# Fitting a helical minibinder to a PadR-family regulator

A tryptophan is the landmark of this site on a PadR-family DNA-binding transcriptional regulator from Actinomycetota. Near its broad indole ring lie a helix bearing threonine, serine, tyrosine and arginine, and a loop rich in positive charge. Every structure and outcome described here is computed rather than measured, with effects on binding inferred from models of the complex.

The target, which may be one domain of the full protein: MVRELNATAASLLGFLHEGPRTGWDLVGMTQRRIGKFWSITTSQVYRELAAMDRSGLVEAGESGPRDRKPYTITGAGRAAFAEWIDRDPGPENIRHPLLLTVAFGAHLPPERLREMLTAHREVHERQLAEYESVLAGGEPDEFGIATLEYGIRYERAALDWFDAVADRLPTDTTVER

The starting binder, 63 residues long: LFYFLASLFYSKEFIEIYMEMIDAIAEEIEENGGGTEEDYALLEAMMEILMELEEELDEFYNQ

Structure prediction before any mutation:
Amino acid sequence: MVRELNATAASLLGFLHEGPRTGWDLVGMTQRRIGKFWSITTSQVYRELAAMDRSGLVEAGESGPRDRKPYTITGAGRAAFAEWIDRDPGPENIRHPLLLTVAFGAHLPPERLREMLTAHREVHERQLAEYESVLAGGEPDEFGIATLEYGIRYERAALDWFDAVADRLPTDTTVER
Amino acid sequence: LFYFLASLFYSKEFIEIYMEMIDAIAEEIEENGGGTEEDYALLEAMMEILMELEEELDEFYNQ
């Protein structure tokens, strides 16, 4: 009996449609292709490969160079993935620590809050530059471009917000709230 | 019975710590711009041990 796929297992099955891959190959693929919006660790990849091998969704091959075993998706694995991808993905679950802090910003000295906003703005600037570099490199297919474009538009809107919010915040402690 | 239950609890926590060790090693290799063949062989050996540990734990809880 096939267990319900989690997102990690499904992602690996998705990548394995392209041909046999080692666990290390799959770690790299998760980081490059979905890592910006879906966090998967190295141990999670191997844990799911073991579970999928036991349940017949993938097959481990003989060790190749560097003692690495390639994994190949099975017919059962393809069927499980097809069922998973056809389901409704559901709503996103957003937790935004900076916005939570800003919502209670009256409890912070104004200079402390500005420090946080400046530091976080820099993170978003770097993230946008990275996305733009990936786009310019031309590697993503049309679906990869679609997810990348989402990230670019998100980061640009975030940067616009950082610039706008600076004008709204108090500059000293004498302002009434 | 009590000692047996304590051993199972310890094994689950050990697996979690072991996963963190694996992830820390993998992250260090990434930060260094890659690793040696020995580094990757070690990491893959640790993954095989993880797979065995998970199988043992899974068999216990599903009996």

The binder initially meets the target with two helices. From the first, D23 hydrogen-bonds to the target's T41, T42 and S43. From the second, Y40 and L43 lie against the target's W24, and M47 against its T42 and Y46. Each step mutates the baseline, the best design up to that point, and is compared with it.

## 1. M19F + E30R + E55R

M19F + E30R + E55R is predicted to bring a large improvement. In the binder's first helix, F19 covers the target's S43 and R47 as methionine did, but with a flat, rigid ring. E30 only grazed the target's Q31, whereas R30 lies along W24 and V27 and hydrogen-bonds to T42. In the second helix, R55 gives up the contact E55 made with the target's R54.

Elsewhere, the binder's E37 gains a salt bridge to the target's R68 and its E44 settles against Y46, while I22 loses touch with the target's S43. The gain cannot be divided among the mutations, and all three enter the baseline.

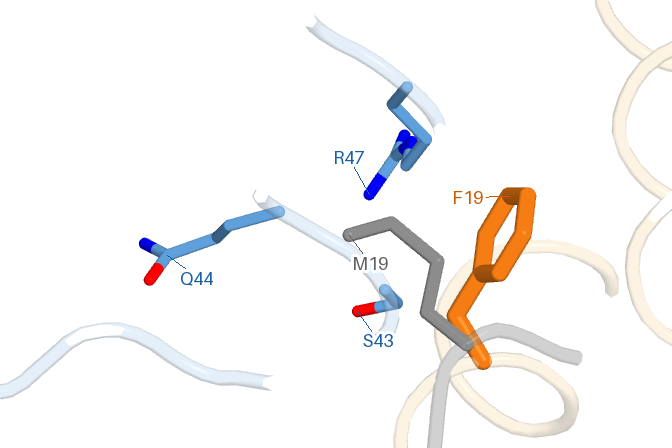
M19F beside the target's S43, Q44 and R47, with the old side chain gray, the new one orange and target residues blue. These views use one predicted model apiece and draw its polar contacts as dashes; some don't hold up in repeat predictions, and the text doesn't count them.

## 2. Y40K

With Y40K, modelled binding is tighter than the baseline's. Tyrosine and lysine at this second-helix position both touch the target's W24 and R68, although lysine brings a positive charge near that arginine. The binder's I29 now reaches W24, and its E44 trades a hydrogen bond to the target's Y46 for one to the K69 backbone, also resting against R68. Removing the bulky ring may let these neighbors settle more closely. Y40K is carried forward.

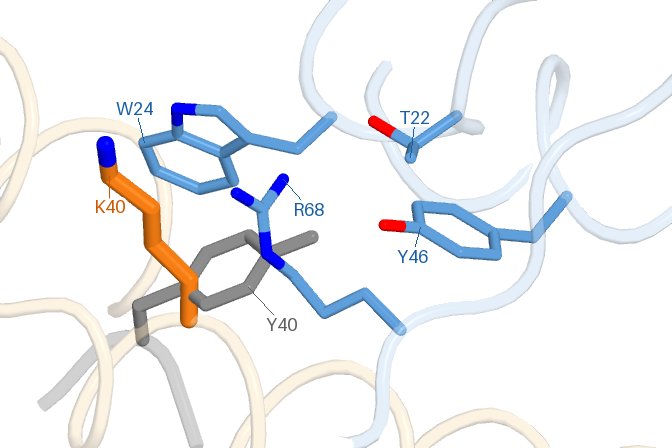
Y40K with the target's T22, W24, Y46 and R68.

## 3. E48K

Predicted affinity after E48K stands below that of the baseline. E48, in the binder's second helix, forms a salt bridge with the target's K69, and the mutation replaces it with neighboring positive charges. The binder's E44 also lets go of the K69 backbone and bonds to Y46 instead. Repulsion from the basic loop is a likely cause, and E48 stays.

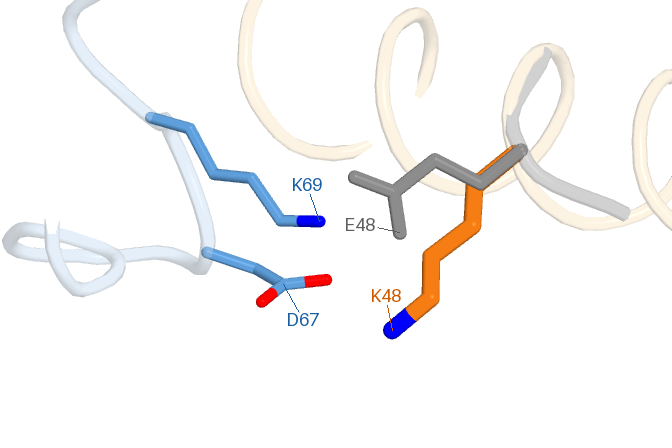
E48K near the target's D67 and K69.

## 4. M51G

The computed verdict on M51G is detrimental. M51 extends from the binder's second helix across the target's Y46, R47 and A50. Glycine has no side chain to cover this patch, and it also tends to destabilize helices. Either effect could contribute, and methionine is retained.

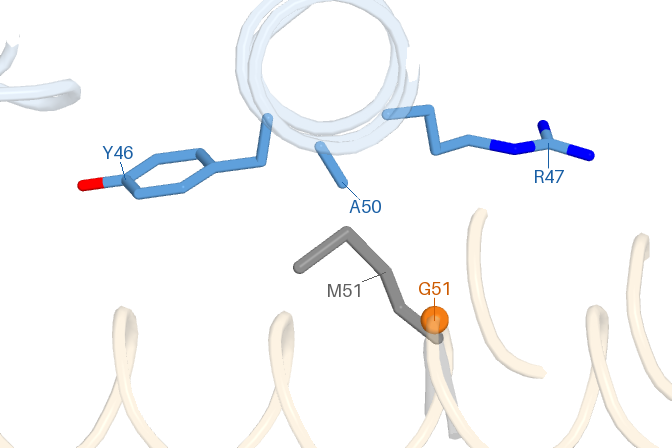
M51G opposite the target's Y46, R47 and A50.

## 5. R30H

The models make R30H a probable impairment. In this baseline, the binder's R30 lies against the target's W24 and V27 and hydrogen-bonds to the W24 backbone. Histidine still touches both residues but bonds to Q31 instead, and the binder's E44 again switches from the target's K69 backbone to Y46. Arginine's reach, and a cationic group that pairs well with an indole, may be what histidine lacks. R30 remains.

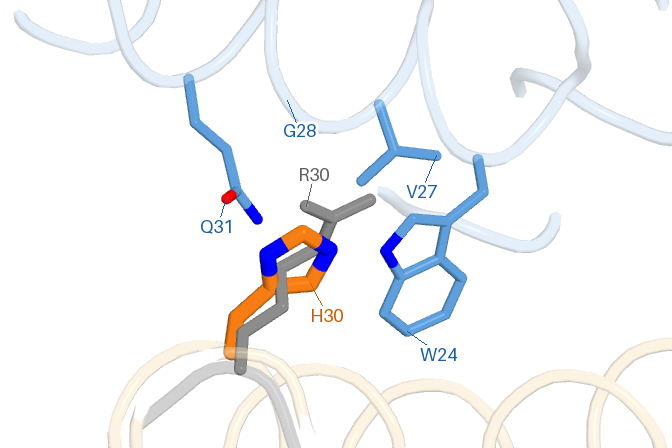
R30H among the target's W24, V27, G28 and Q31.

## 6. A41N

A41N is expected to bind more tightly than the baseline. Alanine at this second-helix position only brushes the target's R66, D67 and R68. Asparagine hydrogen-bonds to the R66 backbone and to R68, while the binder's E44 regains its bond to the target's Y46. A short amide seems well matched to a loop with polar groups available for pairing. A41N joins the baseline.

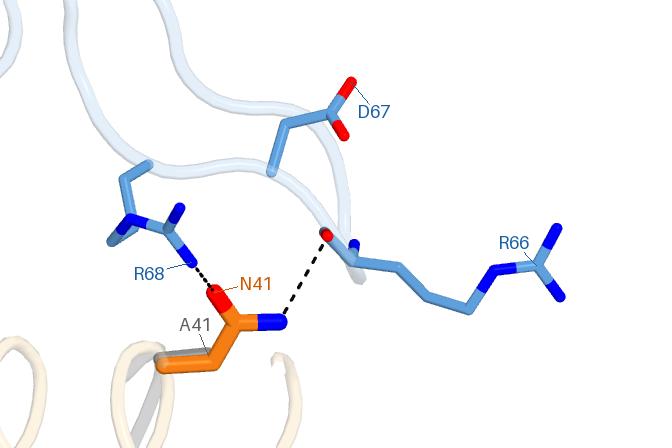
A41N beside the target's loop residues R66, D67 and R68.

## 7. Y3D

After Y3D, computed affinity is about level with the baseline's. Position 3 lies near the start of the binder's first helix, where neither tyrosine nor aspartate makes a lasting contact with the target. That distance probably explains why so drastic a change in chemistry matters so little. Y3 is kept.

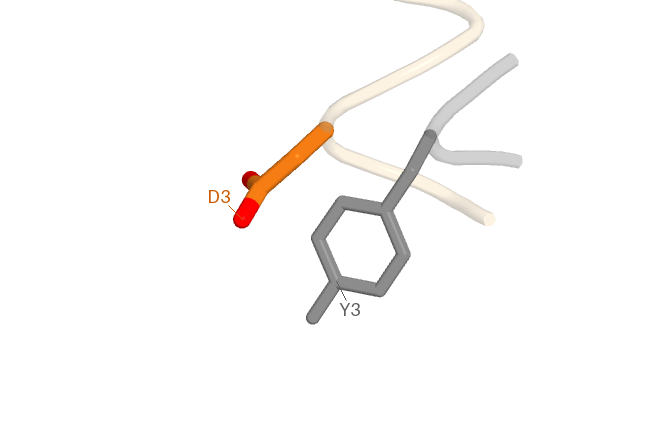
Y3D, with no target residue close enough to be drawn.

## 8. K40L

The K40L variant is assessed as inconsequential for predicted binding. Leucine touches the target's W24 and R68 as lysine does, without the charge. The binder's A26 also picks up contact with W24, and its N41 with R66, to no evident benefit. Since leucine serves about equally well, the gain in step 2 probably owes more to replacing tyrosine with a nonaromatic chain than to adding charge. K40 stays.

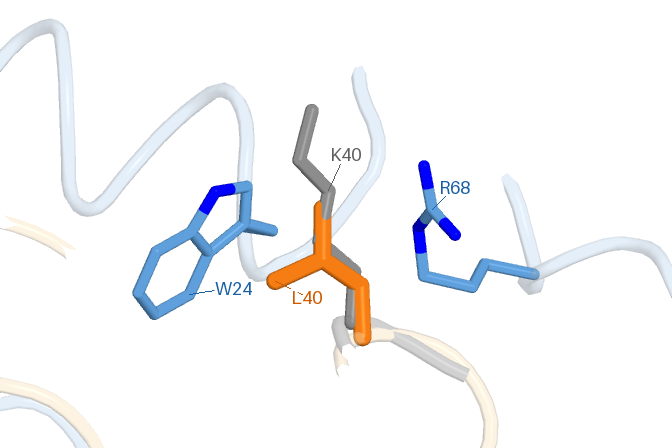
K40L with the target's W24 and R68.

## 9. R30F + E44L + R55V

For R30F + E44L + R55V, the prediction is a severe impairment. The binder's F30 rests against the target's W24, V27 and Q31 but cannot bond to the W24 backbone. L44 touches the target's W24, Y46 and R68, yet forfeits glutamate's hydrogen bonds to Y46 and the K69 backbone. V55 just grazes the target's R54, where R55 had no consistent partner.

The binder's hold on the loop loosens further, as K40 parts from the target's R68, N41 from the R66 backbone and E48 from K69. No single mutation can be blamed, but nonpolar contact appears a poor substitute for this polar network. None is adopted.

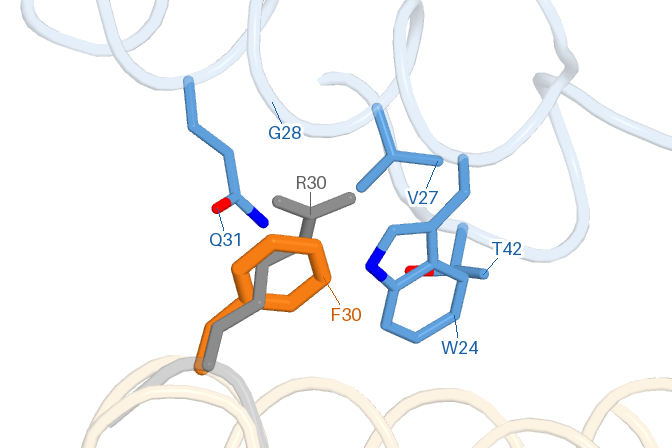
R30F, one mutation of this step, with the target's W24, V27, G28, Q31 and T42.

## 10. E37R

Modelled binding with E37R is looser than the baseline's. E37, early in the binder's second helix, forms a salt bridge with the target's R68. Arginine loses that pairing and places its charge near the target's R66. As in step 3, turning an acid into a base seems to work against the positive loop. E37 is retained.

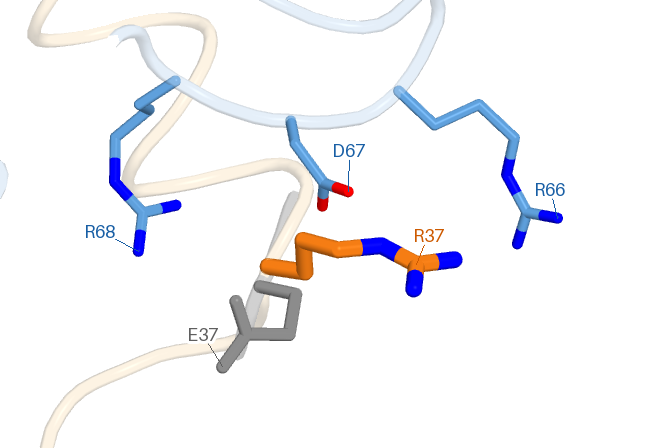
E37R facing the target's R66, D67 and R68.

## 11. E16D + D23F + L43R

Expected affinity after E16D + D23F + L43R falls far below the baseline's. The variant cannot be placed reliably on the target, so only the former contacts are known. In the binder's first helix, E16 forms a salt bridge with the target's R47, and D23 hydrogen-bonds to the T41 and S43 side chains and the T42 and S43 backbone. In the second, L43 lies against the target's W24.

A carboxylate suits the exposed backbone NH groups at the start of a target helix, and phenylalanine cannot take that role. D23F is therefore a plausible culprit, though shortening E16 or charging position 43 could also matter. The baseline is unchanged.

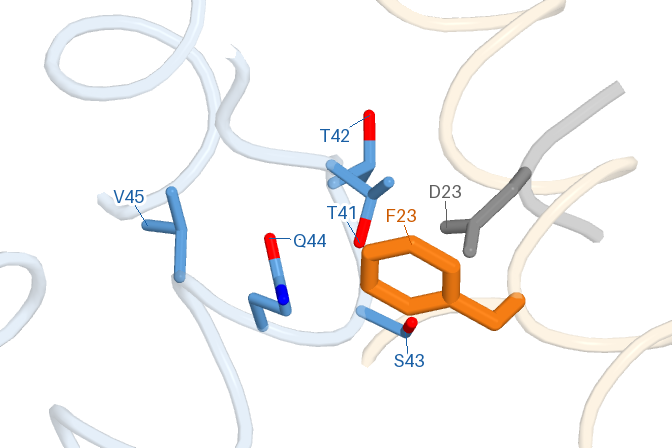
D23F, with the variant laid onto the earlier design's pose, beside the target's T41, T42, S43, Q44 and V45.

## 12. G34N

In the models, G34N proves inconsequential. G34, in the loop between the binder's helices, skims the target's W24, and asparagine adds a hydrogen bond to it. A bond at the rim of an interface competes with water, which may explain why this one yields no clear gain. Glycine stays.

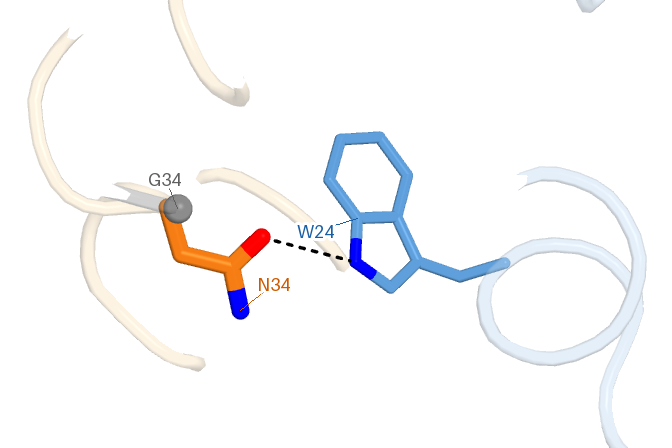
G34N next to the target's W24.

## 13. M51A

M51A comes out of the prediction as a probable impairment. Alanine only brushes the target's A50 and R54, giving up methionine's coverage of Y46 and R47. A new contact between the binder's R55 and the target's R54 does not compensate. Because alanine favors helices, this result suggests that the missing side chain, more than backbone flexibility, also explains step 4. M51 is kept.

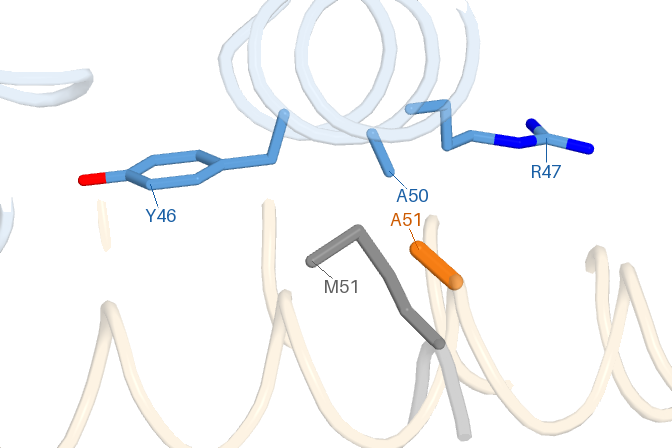
M51A across from the target's Y46, R47 and A50.

## 14. E48S

Computed binding with E48S is hard to distinguish from the baseline's. Serine gives up the salt bridge to the target's K69 and finds no regular partner. The bridge thus appears dispensable, and the penalty in step 3 more likely comes from introducing a positive charge than from losing a negative one. E48 remains.

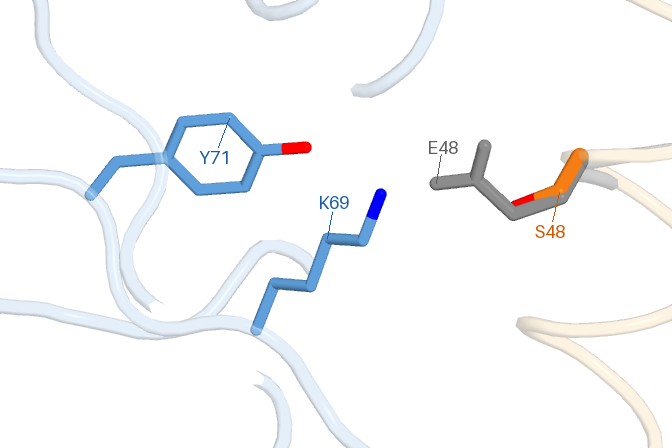
E48S near the target's K69 and Y71.

## 15. M47S

Predicted affinity after M47S stands far below that of the baseline. M47, in the middle of the binder's second helix, fits against the target's T42, S43 and Y46, whereas serine reaches only Y46. The effect spreads to the binder's R30, which loses its bond to the target's W24 backbone and its contact with V27. The long nonpolar chain probably fills a central space and helps seat both helices. Methionine is retained.

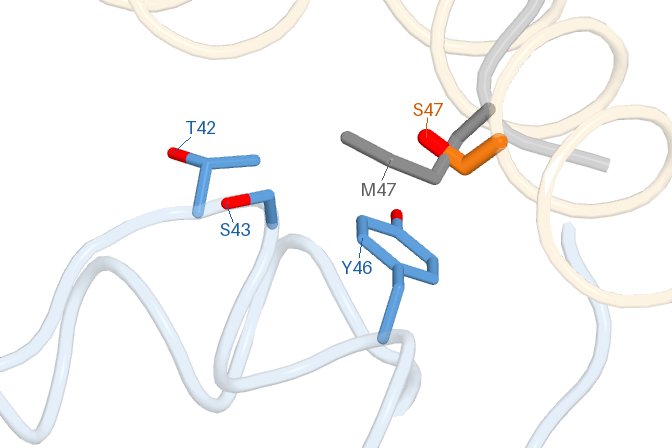
M47S with the target's T42, S43 and Y46.

## 16. F19L

The computed verdict on F19L is strongly detrimental. The binder's F19 lies over the target's S43 and R47, but with leucine there is no dependable model of the complex from which to read new contacts. A flat aromatic face may suit the arginine better than a branched chain does. Hydrophobicity alone seems insufficient, although this does not show how much M19F contributed in step 1. F19 stays.

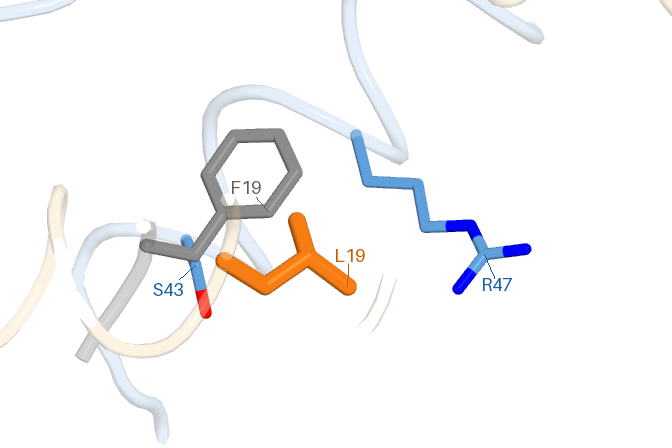
F19L beside the target's S43 and R47.

## 17. I29V + E48Q + E54M

I29V + E48Q + E54M is modelled as a probable impairment. In the binder's first helix, the shorter V29 keeps only a glancing contact with the target's W24. In the second, Q48 exchanges the salt bridge to the target's K69 for light contact with Y46, K69 and Y71, and M54 loses the salt bridge to the target's R47. Since serine is tolerated at position 48, suspicion falls on I29V and E54M, but neither is tested alone. None is carried forward.

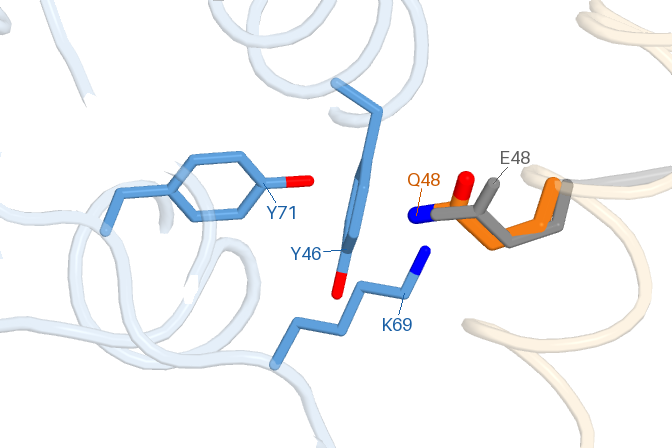
E48Q, one mutation of this step, with the target's Y46, K69 and Y71.

## What this target wants from a binder

The best design is the baseline reached in step 6, carrying M19F + E30R + Y40K + A41N + E55R. It is predicted to bind far better than the starting design, with a confidently modelled interface.

Its sequence: LFYFLASLFYSKEFIEIYFEMIDAIAEEIRENGGGTEEDKNLLEAMMEILMELERELDEFYNQ

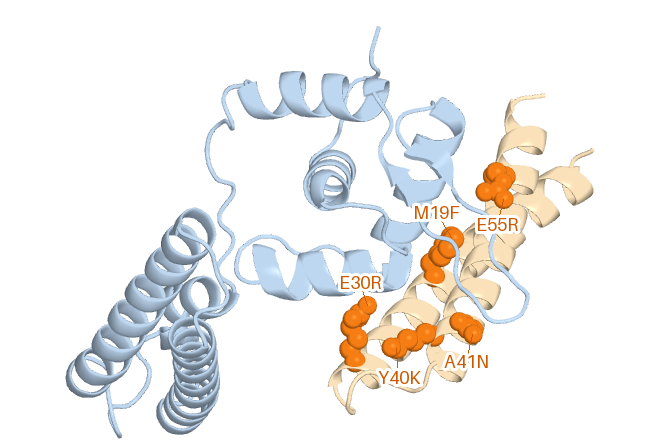
The final complex, with the target pale blue, the binder pale orange and the side chains that differ from the start shown as orange spheres.

Along the target helix running from T42 to A50, the predictions favor substantial nonpolar side chains on the binder: phenylalanine at 19 and methionine at 47 and 51. Leucine at 19 and serine at 47 are the costliest single mutations, and small residues at 51 also lose ground. The binder's D23 bonds to the start of that helix, while its E16 and E54 pair with the target's R47, though these acids are changed only in combination.

Around the target's W24, the models prefer arginine to histidine at binder position 30, and a nonaromatic chain, lysine or leucine, at 40. The binder's I29 and L43 complete the nonpolar contact with the ring.

Toward the target's R66–K69 loop, the predictions favor an acid at binder position 37 and asparagine at 41, with E44 supplying further hydrogen bonds. Position 48 accepts glutamate or serine, and the changes tried at 3 and 34 make little difference. The things to avoid are positive charge at 37 or 48, shrinking the central nonpolar side chains, and trading several polar partners at once for hydrophobic bulk.